# A helical minibinder on a Burkholderiales thioesterase

The starting design is a 78-residue minibinder that rests its first and fourth helices against a thioesterase family protein from Burkholderiales.

Target sequence: MTLLPATHYRITEMTHHVRPSDLDMFGHVNHAKPIDYFELGRFDWLTQNRFPLDERWTPVVARIEVNYRRELFLTQIRVQTVLAELKQYTAEFQQSVFVPDSDTPAVTGSVRVSFISKATGRPMRLRDVEALACFQAPRETAIA

Starting binder: SSEAVDNVIQLYEVYAAIQGATEEQEEVLERLRNAKPEEAEGLLEELLAVVKKAPPSPTLEVLIEVIEEALAYVRANQ

Here is the predicted structure of the unmutated complex.
Amino acid sequence: MTLLPATHYRITEMTHHVRPSDLDMFGHVNHAKPIDYFELGRFDWLTQNRFPLDERWTPVVARIEVNYRRELFLTQIRVQTVLAELKQYTAEFQQSVFVPDSDTPAVTGSVRVSFISKATGRPMRLRDVEALACFQAPRETAIA
Amino acid sequence: SSEAVDNVIQLYEVYAAIQGATEEQEEVLERLRNAKPEEAEGLLEELLAVVKKAPPSPTLEVLIEVIEEALAYVRANQ
Repeated sequence: MTLLPATHYRITEMTHHVRPSDLDMFGHVNHAKPIDYFELGRFDWLTQNRFPLDERWTPVVARIEVNYRRELFLTQIRVQTVLAELKQYTAEFQQSVFVPDSDTPAVTGSVRVSFISKATGRPMRLRDVEALACFQAPRETAIA
Repeated sequence: SSEAVDNVIQLYEVYAAIQGATEEQEEVLERLRNAKPEEAEGLLEELLAVVKKAPPSPTLEVLIEVIEEALAYVRANQ
């Protein structure tokens, strides 16, 4: 895989199949399930960007904001994840769920995450981690 | 207002997510979020006092360190 501009390092998309057990009695996805889909997307983002998710670090979600634009149903979905902001102790991810044949997200969210050392219990200093620092896109170099 | 205060808010949110925060801690933090620059020193001192009452933990130790760093910064730039 050719390394893409810094913006692409921070943007991932994964495919997920909604499970029958995710549905309510009306055939729609329970409003809590998109949070689980977002978690899968963040794990995929961290893996693809080679974040050091070995046994030493535990991600902790400090805040989630979710906007429900359309109902989800039994279908294949795409979960898009982008690192939108990197602060010293928290990372803000923007995430979207798409249904087939639509470029307009059905669900969007903003997720604030910290990473806690299992060995020390101390939070990671995110702006000091070279892998994460390399993924911040310069405003002018991200030309279409 | 400042990057130093923003680091305190970040660490507090992480601390609260891990250990849970008291009502007293939340009240002070909300005032800090809304503080004018001239109010920051006093609110950081209040926050430090209330978080020090909590049981010791590695996350609390970092939160205390970051509050103290923010106080040093604010005092130096008055």

Helix 1 runs from a target loop onto neighboring strands. At the loop, binder Gln10 hydrogen-bonds to the backbone of target Gln88, Tyr89 and Thr90, while binder Asn7 and Leu11 lie against Tyr89. Binder Asp6 and Glu13 form salt bridges with target Lys87 and Arg112, and binder Val14 and Ile18 sit on the strands. Helix 4 follows the target loop from Thr120 to Pro123, where binder Glu65 pairs with Arg122.

All structures and outcomes here come from computational prediction and assessment of the interface, not from measurement. Each trial alters the current lead, initially the starting design, and its replacements are carried forward only if it ranks higher.

## The strands and the Tyr89 loop

Trial 1 makes Glu13→Asp and Ala17→Met, and the design ranks lower. Asp13 keeps the salt bridge to target Arg112, and Met17 settles onto target Val60 and Ala62, which alanine only grazed. However, binder Asn7 and Gln10 slip off target Tyr89, Gln10 trades its hydrogen bond to the Gln88 backbone for one to Thr90, and binder Arg33 approaches the similarly charged target Arg63. The gain on the strands may come at the loop's expense.

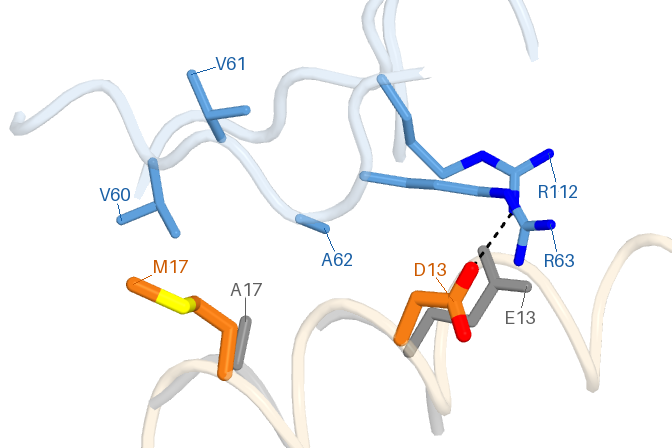
Ala17→Met and Glu13→Asp near target Val60, Ala62 and Arg112, with old side chains gray, new ones orange and target residues blue. Only one of the repeated predictions is pictured each time, with dashes for its possible hydrogen bonds; the discussion ignores those that don't recur across predictions.

With Asp6→Ser and Val66→Tyr in trial 2, the modelled interface deteriorates sharply. Neutral Ser6 gives up the salt bridge to target Lys87. Tyr66 keeps valine's contact with target Tyr89 and adds a hydrogen bond, but binder Pro58 leaves target Gly121. The lost charge pair or the bulkier ring could be responsible.

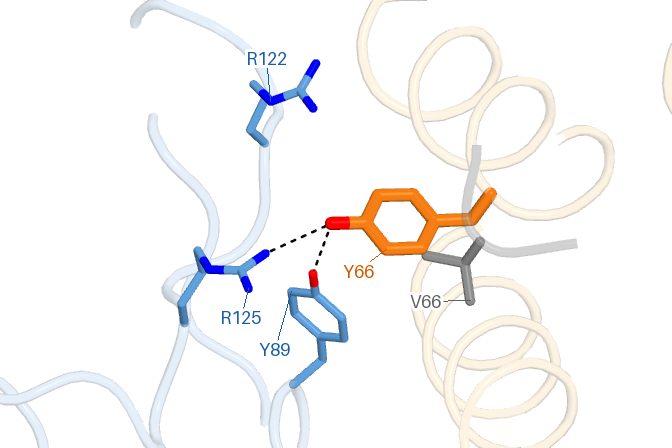
Val66→Tyr beside target Tyr89, Arg122 and Arg125.

Trial 3, Gln10→Val with Glu65→Arg, is predicted to weaken binding greatly. The binder can no longer be placed reliably, so any explanation rests on the old contacts. Valine has no amide to bond with the target's 88–90 backbone, and arginine would put a positive charge where glutamate paired with target Arg122.

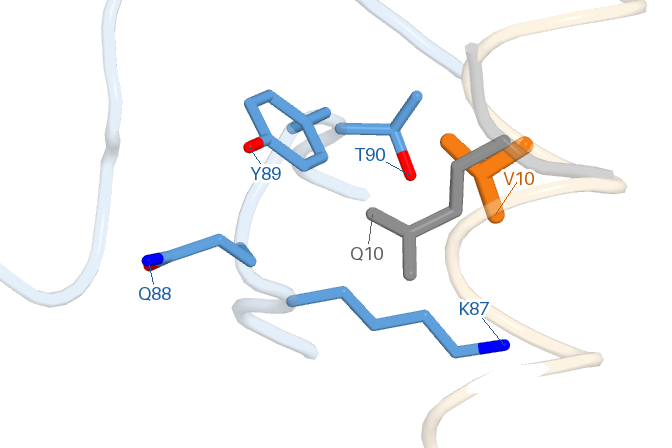
Gln10→Val laid onto the earlier design's pose, with target Lys87, Gln88, Tyr89 and Thr90.

Trial 4 introduces Val14→Ile and Gln19→His, which together are computed to be favorable. Valine lay against target Ser114, and the longer isoleucine also reaches Tyr89 and Thr90. Neither residue at binder position 19 makes a lasting target contact. The added packing may help, but it cannot be separated from an indirect effect of histidine. This design becomes the current lead.

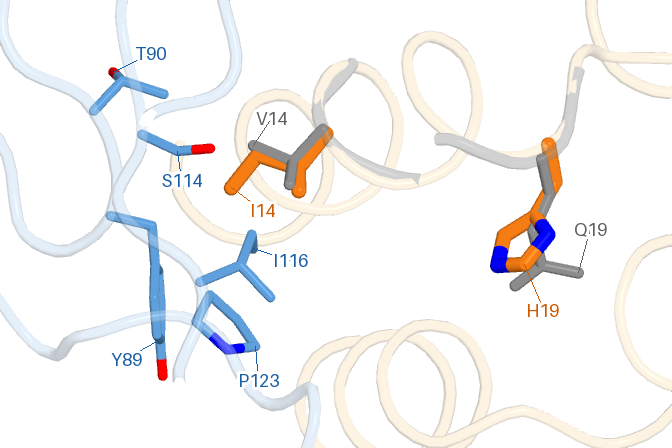
Val14→Ile and Gln19→His, with target Tyr89, Thr90, Ser114, Ile116 and Pro123.

## The Arg122 loop and the middle of helix 1

Val62→Asn and Glu65→Gln, in trial 5, rank far lower. Binder Val62 nestled against target Arg122 and Pro123, whereas polar asparagine only brushes them. Gln65 has glutamate's shape without its charge, and the salt bridge to Arg122 disappears. Binder Val66 also loses target Tyr89. This loop seems to favor a nonpolar surface with an acid beside it.

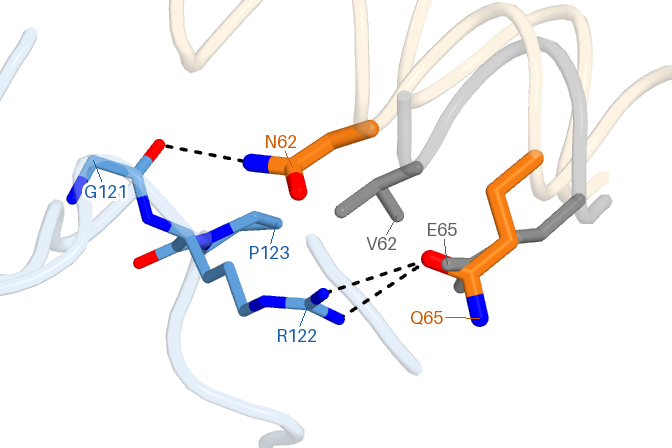
Val62→Asn and Glu65→Gln against target Gly121, Arg122 and Pro123.

Trial 6 pairs Ile14→Trp with Pro58→His and is predicted to be very harmful. No trustworthy arrangement of the complex emerges. Isoleucine fitted among target Tyr89, Thr90 and Ser114, probably too tight a space for an indole, while histidine removes the compact ring that lay against target Thr120 and Gly121.

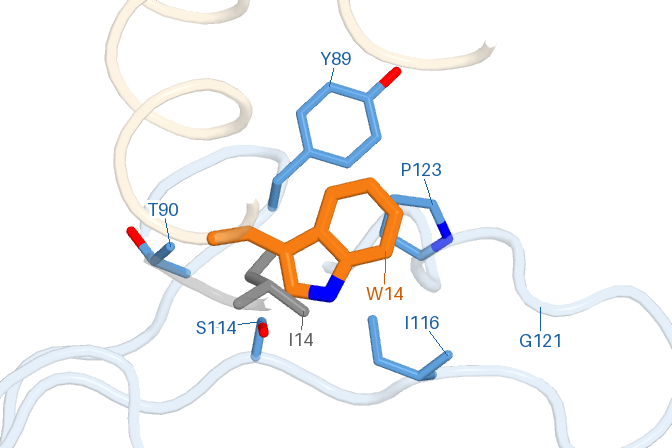
Ile14→Trp among target Tyr89, Thr90, Ser114, Ile116 and Pro123.

In trial 7, Glu13→Lys and Val66→Trp are computed to be strongly unfavorable. The binder's position is again uncertain. Lysine would turn the attraction to target Arg112 into repulsion, and tryptophan may crowd target Tyr89. Both aromatics tried at binder position 66 have fared badly, though each came with the loss of an acid.

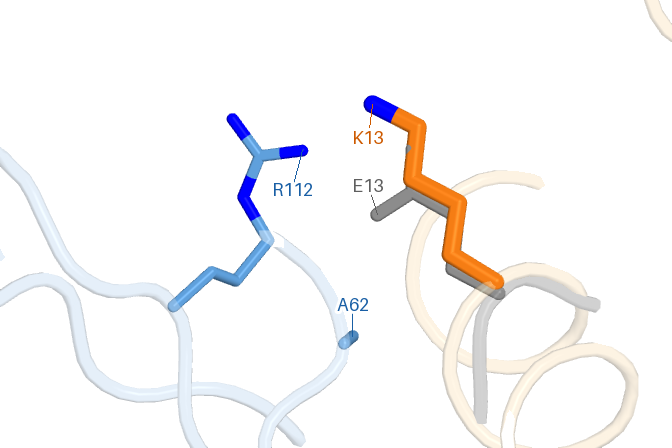
Glu13→Lys laid onto the earlier design's pose, near target Ala62 and Arg112.

The design also ranks much lower with trial 8's Gln10→Phe and Glu65→Asn. The prediction settles on no dependable placement. Phenylalanine, like valine, cannot supply Gln10's hydrogen bonds to the target loop, and short, neutral asparagine cannot form the salt bridge to target Arg122. Because these positions again change together, their shares of the loss are unknown.

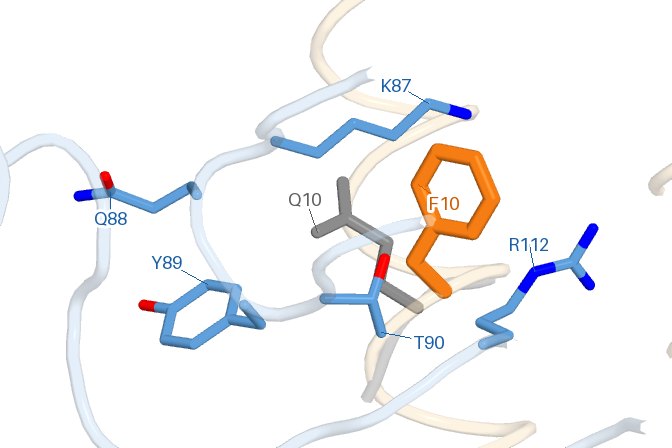
Gln10→Phe laid onto the earlier design's pose, with target residues Lys87 to Thr90 and Arg112.

## The start of helix 1 and the nonpolar contacts

Trial 9 brings Ser2→Pro and Leu11→Val, and the modelled interface improves. Binder position 2, in the loop before helix 1, has no persistent target contact either way. Val11 keeps leucine's contact with target Tyr89, and binder Val62 now reaches that ring too. The smaller side chain may let both helices close around the tyrosine, or proline may steady the terminus. Both replacements join the current lead.

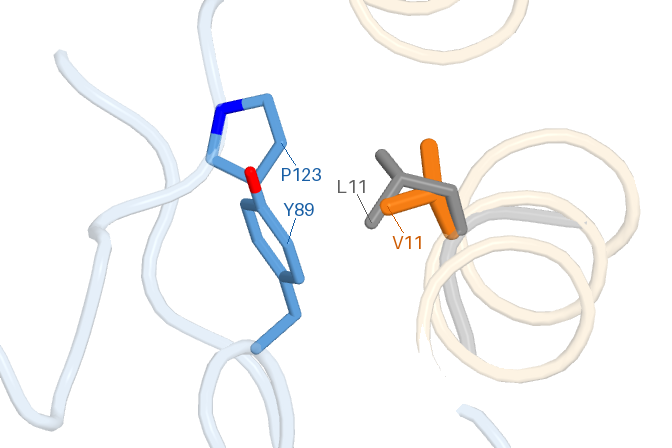
Leu11→Val beside target Tyr89 and Pro123.

Ile18→Gln and Val62→Pro, in trial 10, are predicted to weaken binding substantially. Gln18 meets target Val60 but gives up isoleucine's hydrophobic contact with Ile116. Pro62 still touches target Arg122 and Pro123 but loses Tyr89. Binder Ile14 also leaves Tyr89, and binder Pro58 lifts off target Thr120 and Gly121. Proline lacks the backbone hydrogen needed within a helix, so it may distort helix 4.

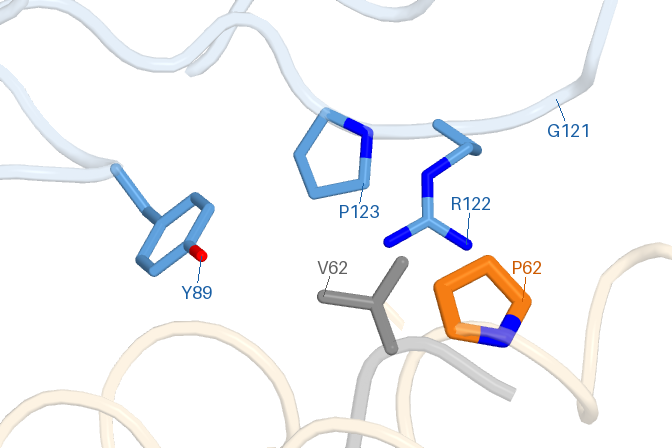
Val62→Pro with target Tyr89, Gly121, Arg122 and Pro123.

Trial 11 combines Ile14→Val with Ala17→Ser and leaves the ranking essentially unchanged. Of isoleucine's partners on the target, Tyr89, Thr90, Ser114 and by now Pro123, valine keeps only Ser114. Ser17 lies against target Ala62 as alanine did, and binder Asn7 gains target Gln88. Isoleucine's extra reach appears dispensable here. The current lead stays as it is.

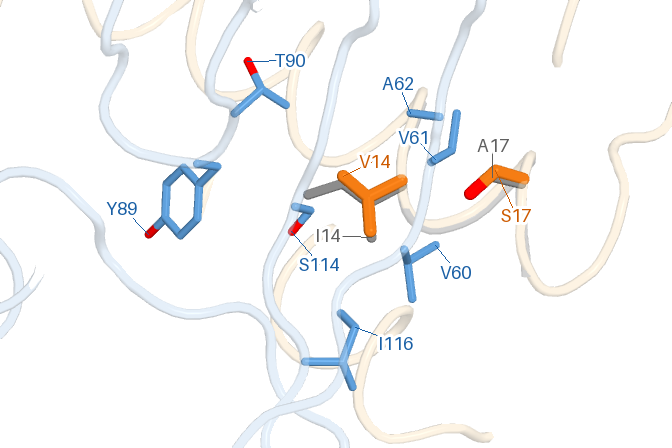
Ile14→Val and Ala17→Ser, with target Val60, Ala62, Tyr89 and Ser114.

In trial 12, Ala4→Pro accompanies Ile14→Val, and the pair is predicted to be helpful. As before, Val14 retains only target Ser114 and binder Asn7 picks up target Gln88. Binder position 4 stays clear of the target, so the contacts do not explain the different outcome. Proline is well suited to the first turn of a helix and may stabilize it, although this variant also differs from the previous one in keeping Ala17. It becomes the current lead.

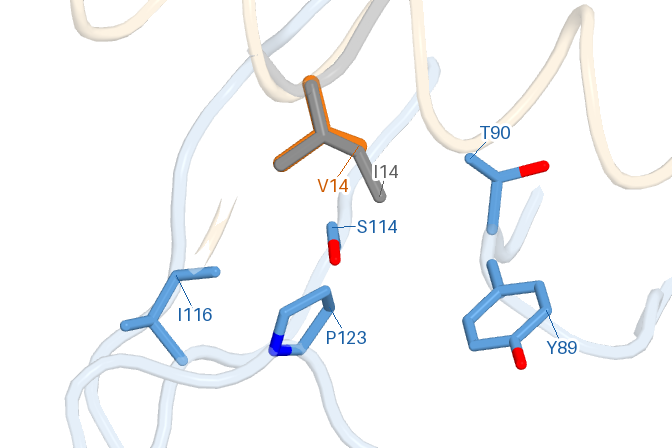
Ile14→Val with target Tyr89, Thr90, Ser114, Ile116 and Pro123.

## The charged rim and its neighbors

Trial 13, with Val14→Ala and Glu61→Thr, ranks lower. Ala14 only skims target Ala62 and Ser114, suggesting that a methyl group underfills the site. In the current lead, binder Glu61 forms a salt bridge with target Arg122, which threonine cannot maintain. Binder Val62 also parts from target Tyr89.

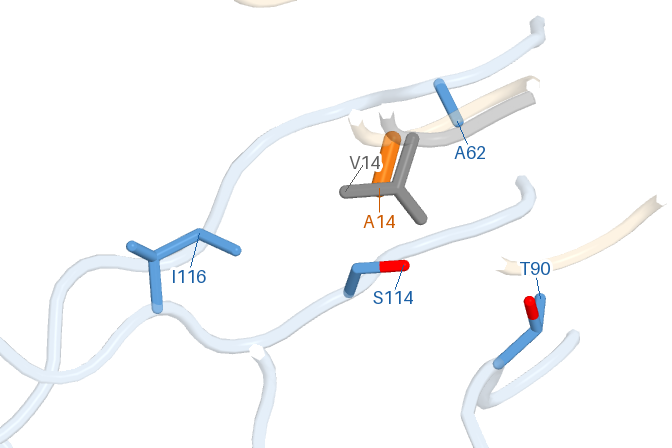
Val14→Ala near target Ala62, Thr90, Ser114 and Ile116.

The Glu3→Lys and Val11→Trp replacements of trial 14 are computed to be highly unfavorable. The model cannot dock the binder with confidence. Binder Glu3 pairs with target Arg127 in the current lead, so lysine would set like charges together. Tryptophan may also overfill the space beside target Tyr89 that accepted leucine and valine.

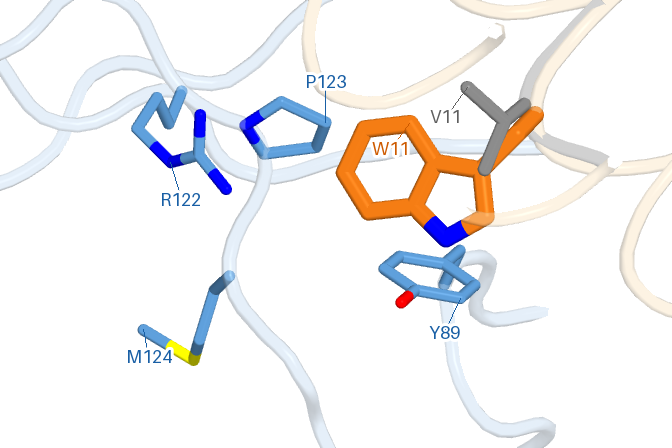
Val11→Trp laid onto the earlier design's pose, with target Tyr89, Arg122, Pro123 and Met124.

With Glu3→Gln and Pro58→Val in trial 15, the modelled interface deteriorates. Neutral Gln3 keeps only a glancing contact with target Arg127. Val58 lies against target Gly121 and Arg122, where proline met Thr120 and Gly121. Binder Thr59 loses its hydrogen bond to the Gly121 backbone, binder Glu61 its salt bridge to Arg122, and binder Val62 its contact with target Tyr89. These losses along helix 4 suggest that Pro58 helps seat it.

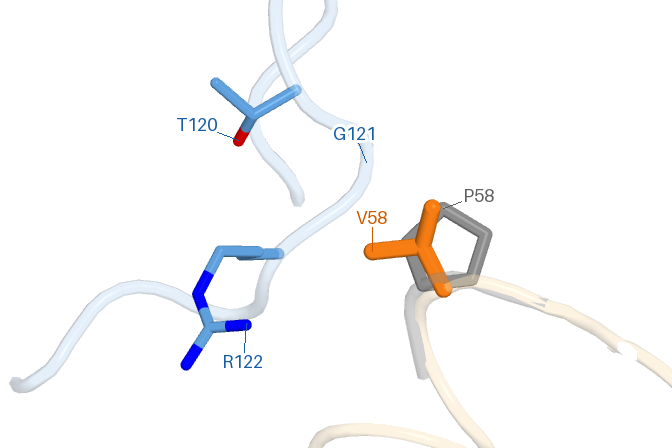
Pro58→Val against target Thr120, Gly121 and Arg122.

Trial 16 makes Glu13→Met and Glu65→Asp and is predicted to weaken binding. The binder adopts a different pose. Uncharged Met13 loses target Arg112 and finds no steady partner, while Asp65 leaves target Arg122 and merely grazes Arg50. Aspartate preserves the charge, so reach may matter at position 65, but the loss at position 13 could equally explain the move.

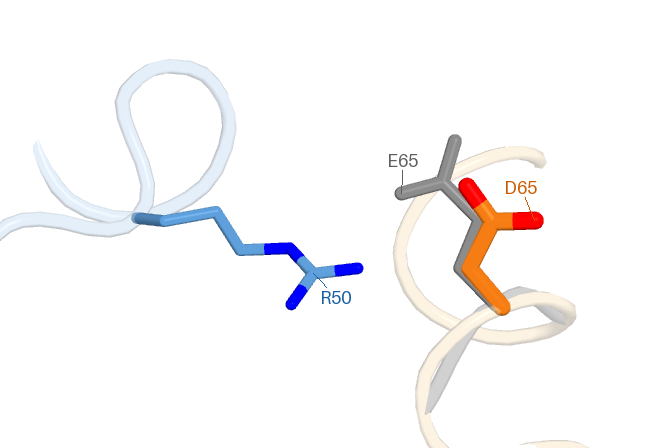
Glu65→Asp near target Arg50, with the old binder laid onto the new pose.

## What the target wants from a binder

The best design overall comes from trial 12. It ranks far higher than the start and has a confidently predicted interface. It carries Ser2→Pro, Ala4→Pro, Leu11→Val and Gln19→His, with position 14 back at valine.

Final binder: SPEPVDNVIQVYEVYAAIHGATEEQEEVLERLRNAKPEEAEGLLEELLAVVKKAPPSPTLEVLIEVIEEALAYVRANQ

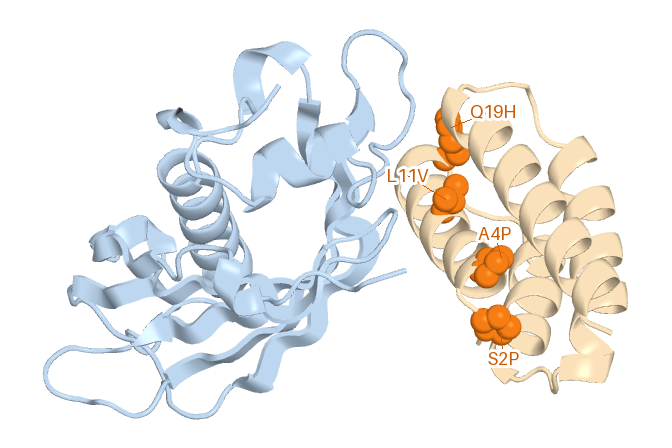
The final complex, with the target pale blue, the binder pale orange and side chains that differ from the start as orange spheres.

Since replacements came in pairs, preferences at individual positions remain inferences. The predictions favor a binder that surrounds target Tyr89 with modest side chains, here Asn7, Val11, Val62 and Val66, and uses Gln10 to hydrogen-bond to that loop's backbone. On the strands, they favor valine or isoleucine at binder position 14 and hydrophobic Ile18 against target Val60 and Ile116. Binder Pro58 and Thr59 suit the loop at target Gly121, and prolines are welcome at the binder's N-terminus, away from the interface.

Around this center, the predictions favor acids facing the target's basic residues: Glu3 for Arg127, Asp6 for Lys87, Glu13 for Arg112, and Glu61 and Glu65 for Arg122. They disfavor neutralizing or reversing those charges, making position 10 nonpolar, placing large aromatics at 11, 14 or 66, shrinking 14 to alanine, or putting asparagine or proline at 62.